Student: The target is a bacterial high-potential iron-sulfur protein.

Target sequence: MSNLNRRTFFKISAGTIIGVTAGSISLSALAAEQLKLDDPLAAAMRYSHKSEIADQNCNNCSLVQGEAGPEWRPCAIFPGKLVASEGWCAAWAKKAA

Starting minibinder sequence: SKEAAKAALEKMKPEIRRGLDMFVEKTAREDPGKADEARRHLEGIWERIRGIIDDAIRAIEAS

The two are predicted to dock like this:
């Protein structure tokens, strides 16, 4: 059987959308909040909504998730949050070639 | 408070590592040829992140 059956999330995925996911509460993708500058992890990582470093921002960072284009994107190290695509943090790493 | 800030940072370390591991696992499933590269890249990123968090914790302890 596929992972879909073994995960028993078939109830969860019925009607899965922001505010329409009756059996699934996914805060990371659809209800994610914009990362706030006073978030303790954001502060520790010196996160900024707008990078001050040429050629380094979340759009070209290996940790960014989701599709390119949106102003706010998921990030692997800020679960449940969206980072500004033109932002930056001290964990910035160049995308692998 | 200082204790709350430290506790949050200590708790976030394993959560961040887990997120990075899940990212590598996803890469390995979607593009197996890139799995080793992604893992090496993740380890470098993790080392930097852990160092930054540990530095922040030490700064809180010293304040």
């Amino acid at each position: 059987m596929s992972n879909l059956n073994r995960r028993t999330f078939f109830k969860i995925s019925a009607g899965t959308i922001i505010g329409v996911t009756a059996g699934s509460i996914s805060l990371s993708a659809l209800a994610a909040e914009q990362l706030k500058l006073d978030d303790p992890l954001a502060a520790a990582m010196r996160y900024s909504h707008k990078s001050e470093i040429a050629d380094q921002n979340c759009n070209n960072c290996s940790l960014v998730q989701g599709e390119a284009g949106p102003e706010w994107r998921p990030c692997a190290i800020f679960p449940g949050k969206l980072v500004a695509s033109e932002g930056w943090c001290a964990a910035w790493a160049k995308k692998a070639a | 408070s200082k204790e709350a800030a430290k506790a949050a940072l200590e708790k976030m370390k394993p959560e961040i590592r887990r997120g990075l591991d899940m990212f590598v696992e996803k890469t390995a499933r979607e593009d197996p040829g890139k799995a080793d590269e992604a893992r090496r890249h993740l380890e470098g990123i993790w080392e930097r992140i852990r160092g930054i968090i540990d530095d922040a914790i030490r700064a809180i302890e010293a304040s």

Tutor: Every structure and outcome we discuss is a computational prediction, not a measurement.

Student: What happens when the starting binder takes I45→Y and I53→F?

Tutor: The modelled interface deteriorates, so the start remains the incumbent, our best design so far. On binder helix 2, I45 rests against target L63 and A93, while I53 grazes target L41 and M45. The mutant has no reliable pose. Either ring might crowd the interface.

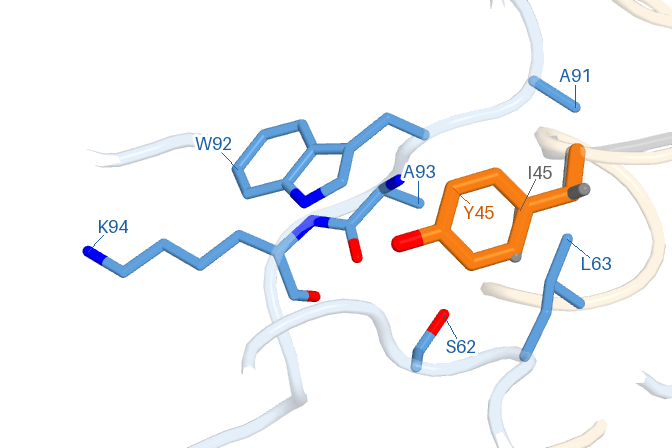
I45→Y laid onto the earlier pose near target L63 and A93, with the old side chain gray, the new one orange and target residues blue. Throughout, dashed lines are the polar contacts of just the one model drawn; the text goes by what most predictions agree on, which may be fewer bonds.

Student: What about G19→F with F23→Q, on helix 1?

Tutor: The pair is computed to be unfavorable. Binder G19 skims target A76, and F23 lies against target Q65. Added bulk at 19 or the lost ring at 23 could be responsible, but the mutant's placement is uncertain.

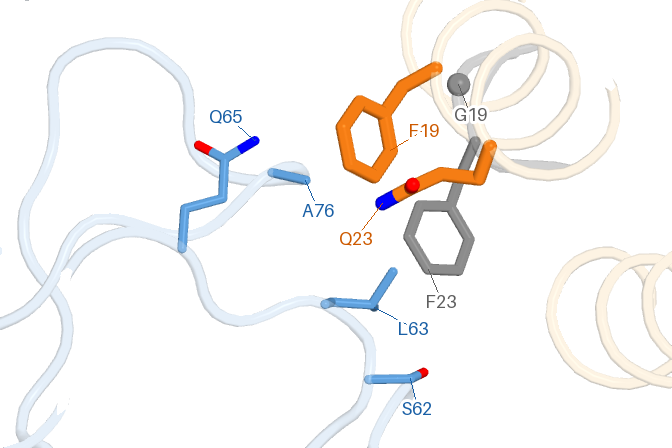
G19→F and F23→Q near target Q65 and A76.

Student: And I45→R with I52→V?

Tutor: The modelled interaction gets weaker, with no dependable pose. Arginine brings charge to nonpolar target L63 and A93, and valine shortens a side chain that meets target M45 and A90. Either could cost packing.

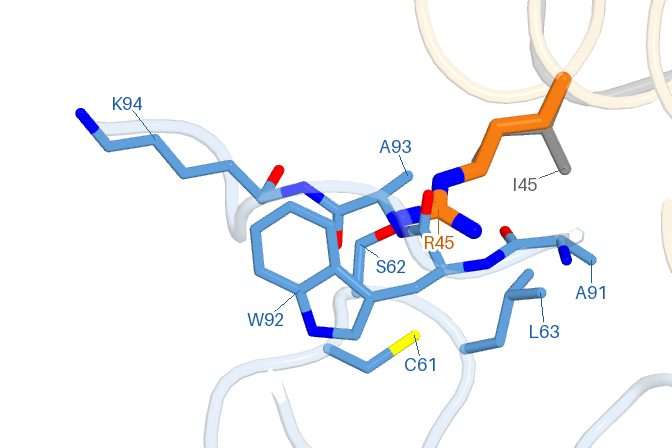
I45→R laid onto the earlier pose near target L63 and A93.

Student: How does H41→D fare?

Tutor: It is predicted to be harmful. On helix 2, H41 touches and hydrogen-bonds to target S62. The shorter, charged aspartate may not reproduce that fit, though its contacts are unresolved.

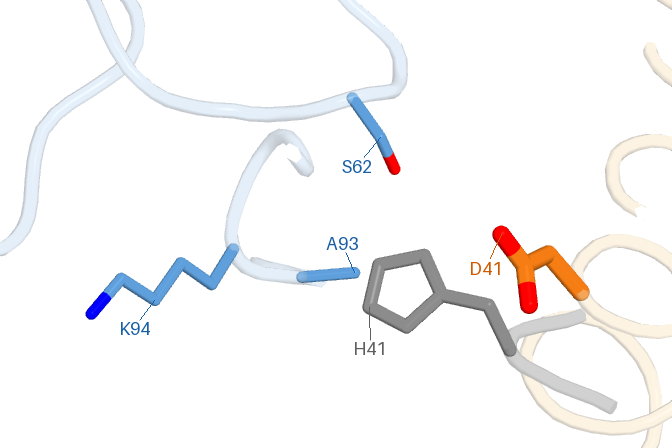
H41→D near target S62, A93 and K94.

Student: What does A56→L do, late in helix 2?

Tutor: This mutant is less likely to bind, by the model. Binder A56 has no consistent target contact and the mutant cannot be placed confidently, so contacts don't explain the result.

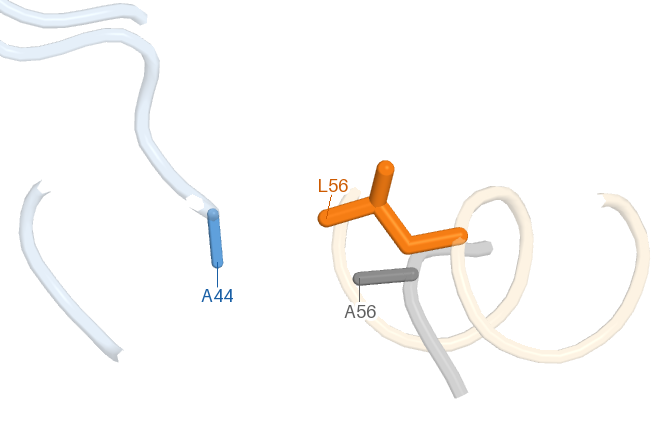
A56→L near target A44.

Student: And I52→Q?

Tutor: The modelled interface deteriorates. Isoleucine gives target M45 and A90 a nonpolar partner, which a polar amide probably replaces poorly. No trustworthy pose emerges.

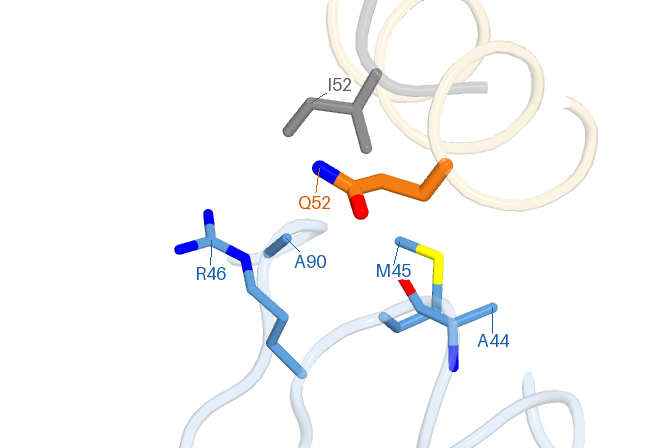
I52→Q near target M45 and A90.

Student: How about I16→L with R48→V?

Tutor: Together they are predicted to be harmful, leaving the pose uncertain. Binder I16 sits against target L41 and I77, while R48 hydrogen-bonds to the target backbone at A90, A91 and W92. Valine's side chain cannot make those bonds, though the leucine may also contribute.

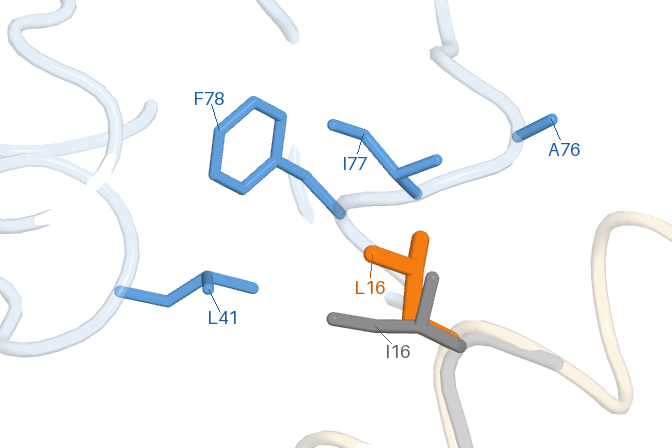
I16→L laid onto the earlier pose near target L41 and I77.

Student: What comes of D36→E?

Tutor: It is predicted to be harmless, with no clear gain, so it is not kept. Neither acidic side chain, early in helix 2, makes steady contact with the target.

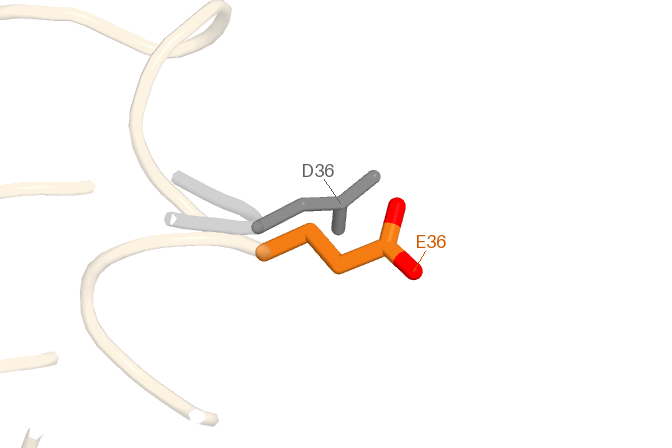
D36→E, with no target residue close enough to draw.

Student: And I49→F?

Tutor: The modelled interaction gets weaker. On helix 2, I49 nestles among target M45, I77 and A91. A rigid ring may be too large there, although the mutant gives no reliable pose to inspect.

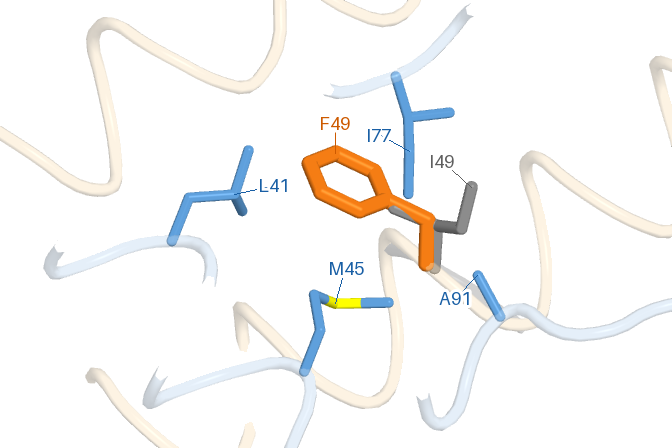
I49→F laid onto the earlier pose near target M45, I77 and A91.

Student: What happens with M12→A?

Tutor: The modelled interface improves greatly, and this mutant becomes the incumbent. Alanine keeps methionine's contact with target L41, and its helix 1 neighbors A8 and L9 now meet target P40. Binder H41 loses its packing against target S62 but keeps the hydrogen bond. The smaller side chain probably lets helix 1 settle closer.

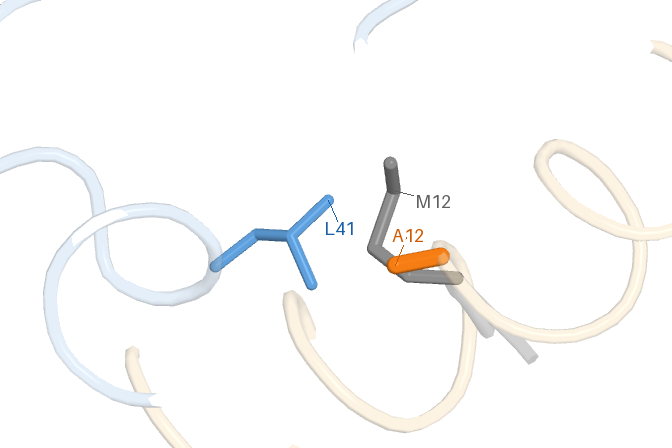
M12→A near target L41.

Student: How does F23→L do on that background?

Tutor: It is computed to be favorable and is carried forward. In the incumbent, F23 only brushes target S62, L63, Q65 and A76. Leucine packs against target L63, suggesting that a compact aliphatic group fits better than the ring.

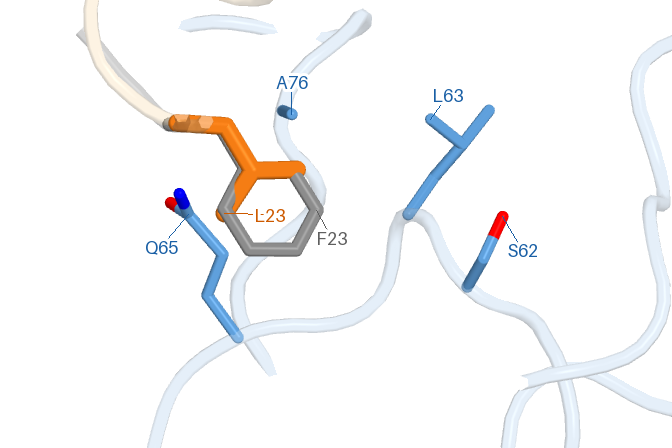
F23→L near target S62, L63, Q65 and A76.

Student: What about K34→I with I49→F?

Tutor: The mutant is far less likely to bind, by the model, and has no dependable pose. K34, in the binder's loop, only grazes target A97, whereas I49 engages target M45, I77 and A91. Its earlier result makes I49→F the likelier cause, but K34→I is not tested alone.

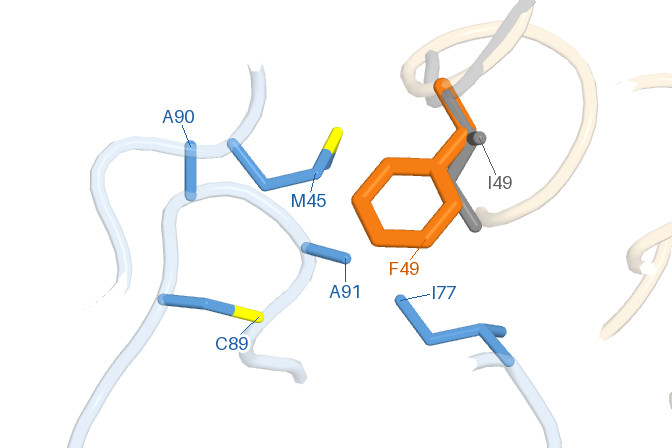
I49→F laid onto the earlier pose near target M45, I77 and A91.

Student: And A8→I with I16→L?

Tutor: The modelled interface deteriorates sharply. Binder position 8 still meets target P40, and position 16 still meets target L41 and I77. The contacts don't explain the loss, and neither edit can be singled out.

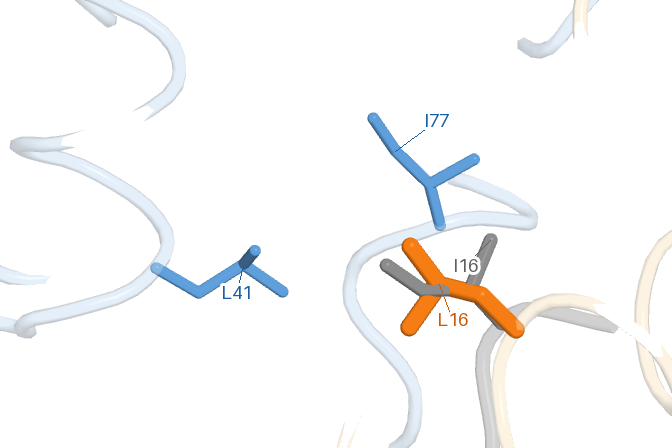
I16→L near target L41 and I77.

Student: What does L9→Y do?

Tutor: It is predicted to be harmful. Leucine lies against target P40 and L41. Tyrosine touches target P40 and A44 and hydrogen-bonds to the P40 backbone, but binder A8 loses target P40 and binder A12 loses target L41. The ring may prop helix 1 away, outweighing the new bond.

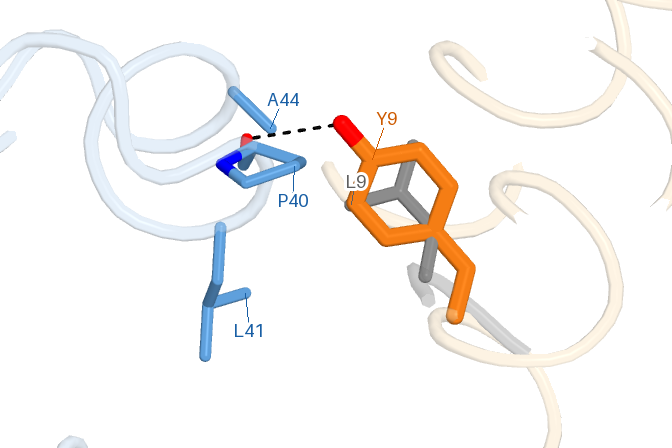
L9→Y near target P40, L41 and A44.

Student: How about I45→K?

Tutor: The modelled interaction gets much weaker. Lysine trades packing against target L63 and A93 for a hydrogen bond to target S62. Binder H41 loses its own bond to that serine, and binder I49 loses target I77. Binder A5 and A56 reach target P40 and A44, respectively, but that apparently cannot repay the disrupted packing.

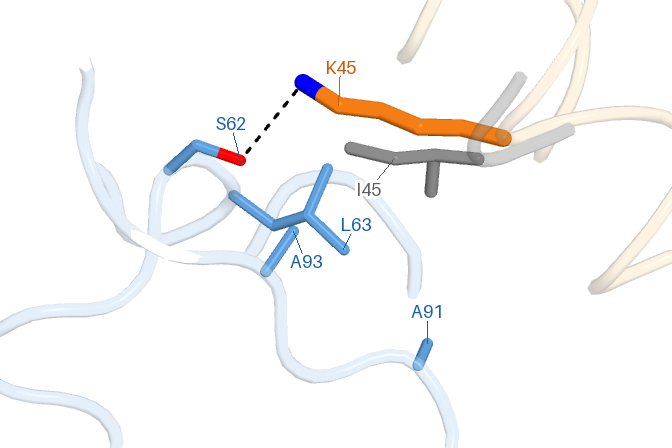
I45→K near target S62, L63 and A93.

Student: And if G33→E accompanies I45→K?

Tutor: That is computed to be strongly unfavorable. Binder loop position 33 has no steady target contact either way. Lysine again gives up its site's nonpolar packing and replaces H41 as the partner of target S62, while binder L23 and A56 gain target Q65 and A44. Given its effect alone, lysine probably drives the loss.

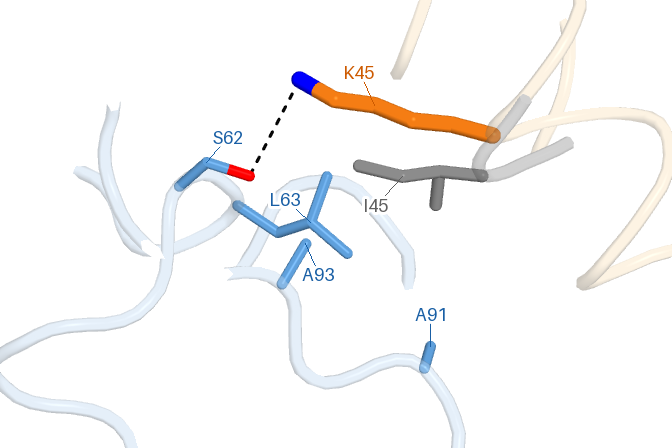
I45→K in the double mutant, near target S62, L63 and A93.

Student: What happens with I45→F?

Tutor: The modelled interface deteriorates greatly. The ring keeps target L63 and A93 and adds S62, and binder A5, I53 and A56 gain target P40, M45 and A44, respectively. Yet binder H41 loses its hydrogen bond to target S62. Being nonpolar seems insufficient here, and shape probably matters too.

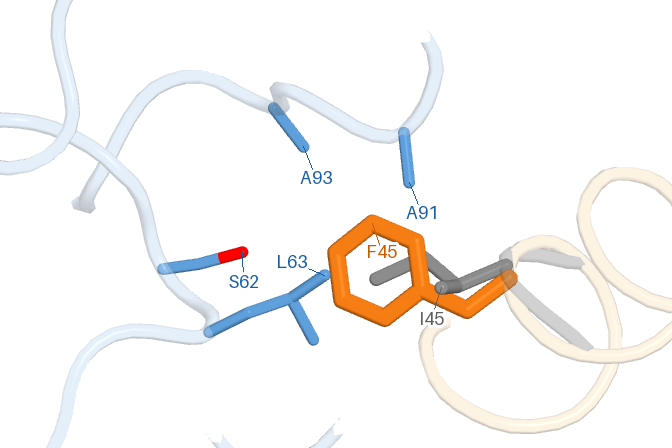
I45→F near target S62, L63 and A93, with the old binder laid onto the new pose.

Student: How do L42→Y and A56→T fare?

Tutor: The modelled interaction gets stronger, and both helix 2 edits join the incumbent. L42 only skims target L63, whereas tyrosine packs against it and hydrogen-bonds to the backbone of target S62. Threonine firms up alanine's glancing contact with target A44, and binder L23 gains target A76. Both side chains plausibly fill gaps, so neither gets sole credit.

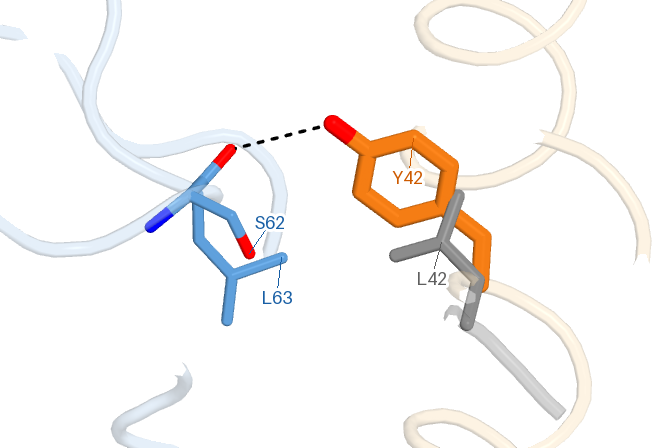
L42→Y near target S62 and L63.

Student: And R48→I?

Tutor: It is computed to be unfavorable. The incumbent's arginine hydrogen-bonds to the backbone of target A91 and W92, while isoleucine merely brushes target A90. This site appears to need a long hydrogen-bond donor.

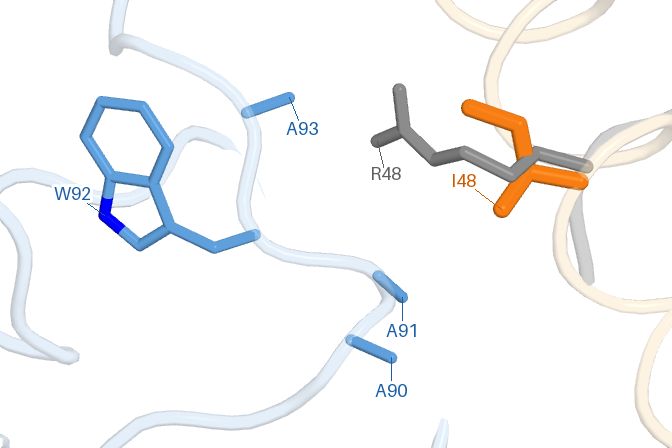
R48→I near target A90, A91 and W92.

Student: Which design is best overall?

Tutor: The one carrying M12→A, F23→L, L42→Y and A56→T, which by the model is far more likely to bind than the start.

Its sequence: SKEAAKAALEKAKPEIRRGLDMLVEKTAREDPGKADEARRHYEGIWERIRGIIDDTIRAIEAS

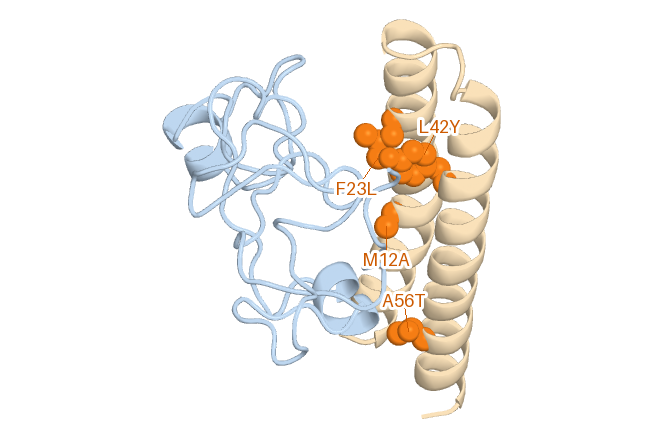
The final complex, with the target pale blue, the binder pale orange and side chains that differ from the start as orange spheres.

Student: So what does this target want from a binder?

Tutor: The predictions favor a closely fitted aliphatic surface. On helix 1, A8, L9 and A12 cover target P40 and L41, with a small residue at 12 giving the largest gain. Binder I16 meets target L41 and I77, and leucine suits position 23, by target A76. On helix 2, isoleucines at 45, 49, 52 and 53 cover target L63, A93, M45, I77, A91 and L41.

Around that surface, they favor hydrogen bonds from binder H41 to target S62 and from binder R48 to the target backbone at A91 and W92. Binder Y42, bonding to the target S62 backbone, and T56, against target A44, are supported as a pair.

They argue against aromatic rings at binder positions 9, 45 and 49, positive charge at 45, aspartate at 41, glutamine at 52, leucine at 56 and short nonpolar replacements for R48. Extra contacts are not predicted to help when they come at the cost of the helix 1 packing or the H41 hydrogen bond.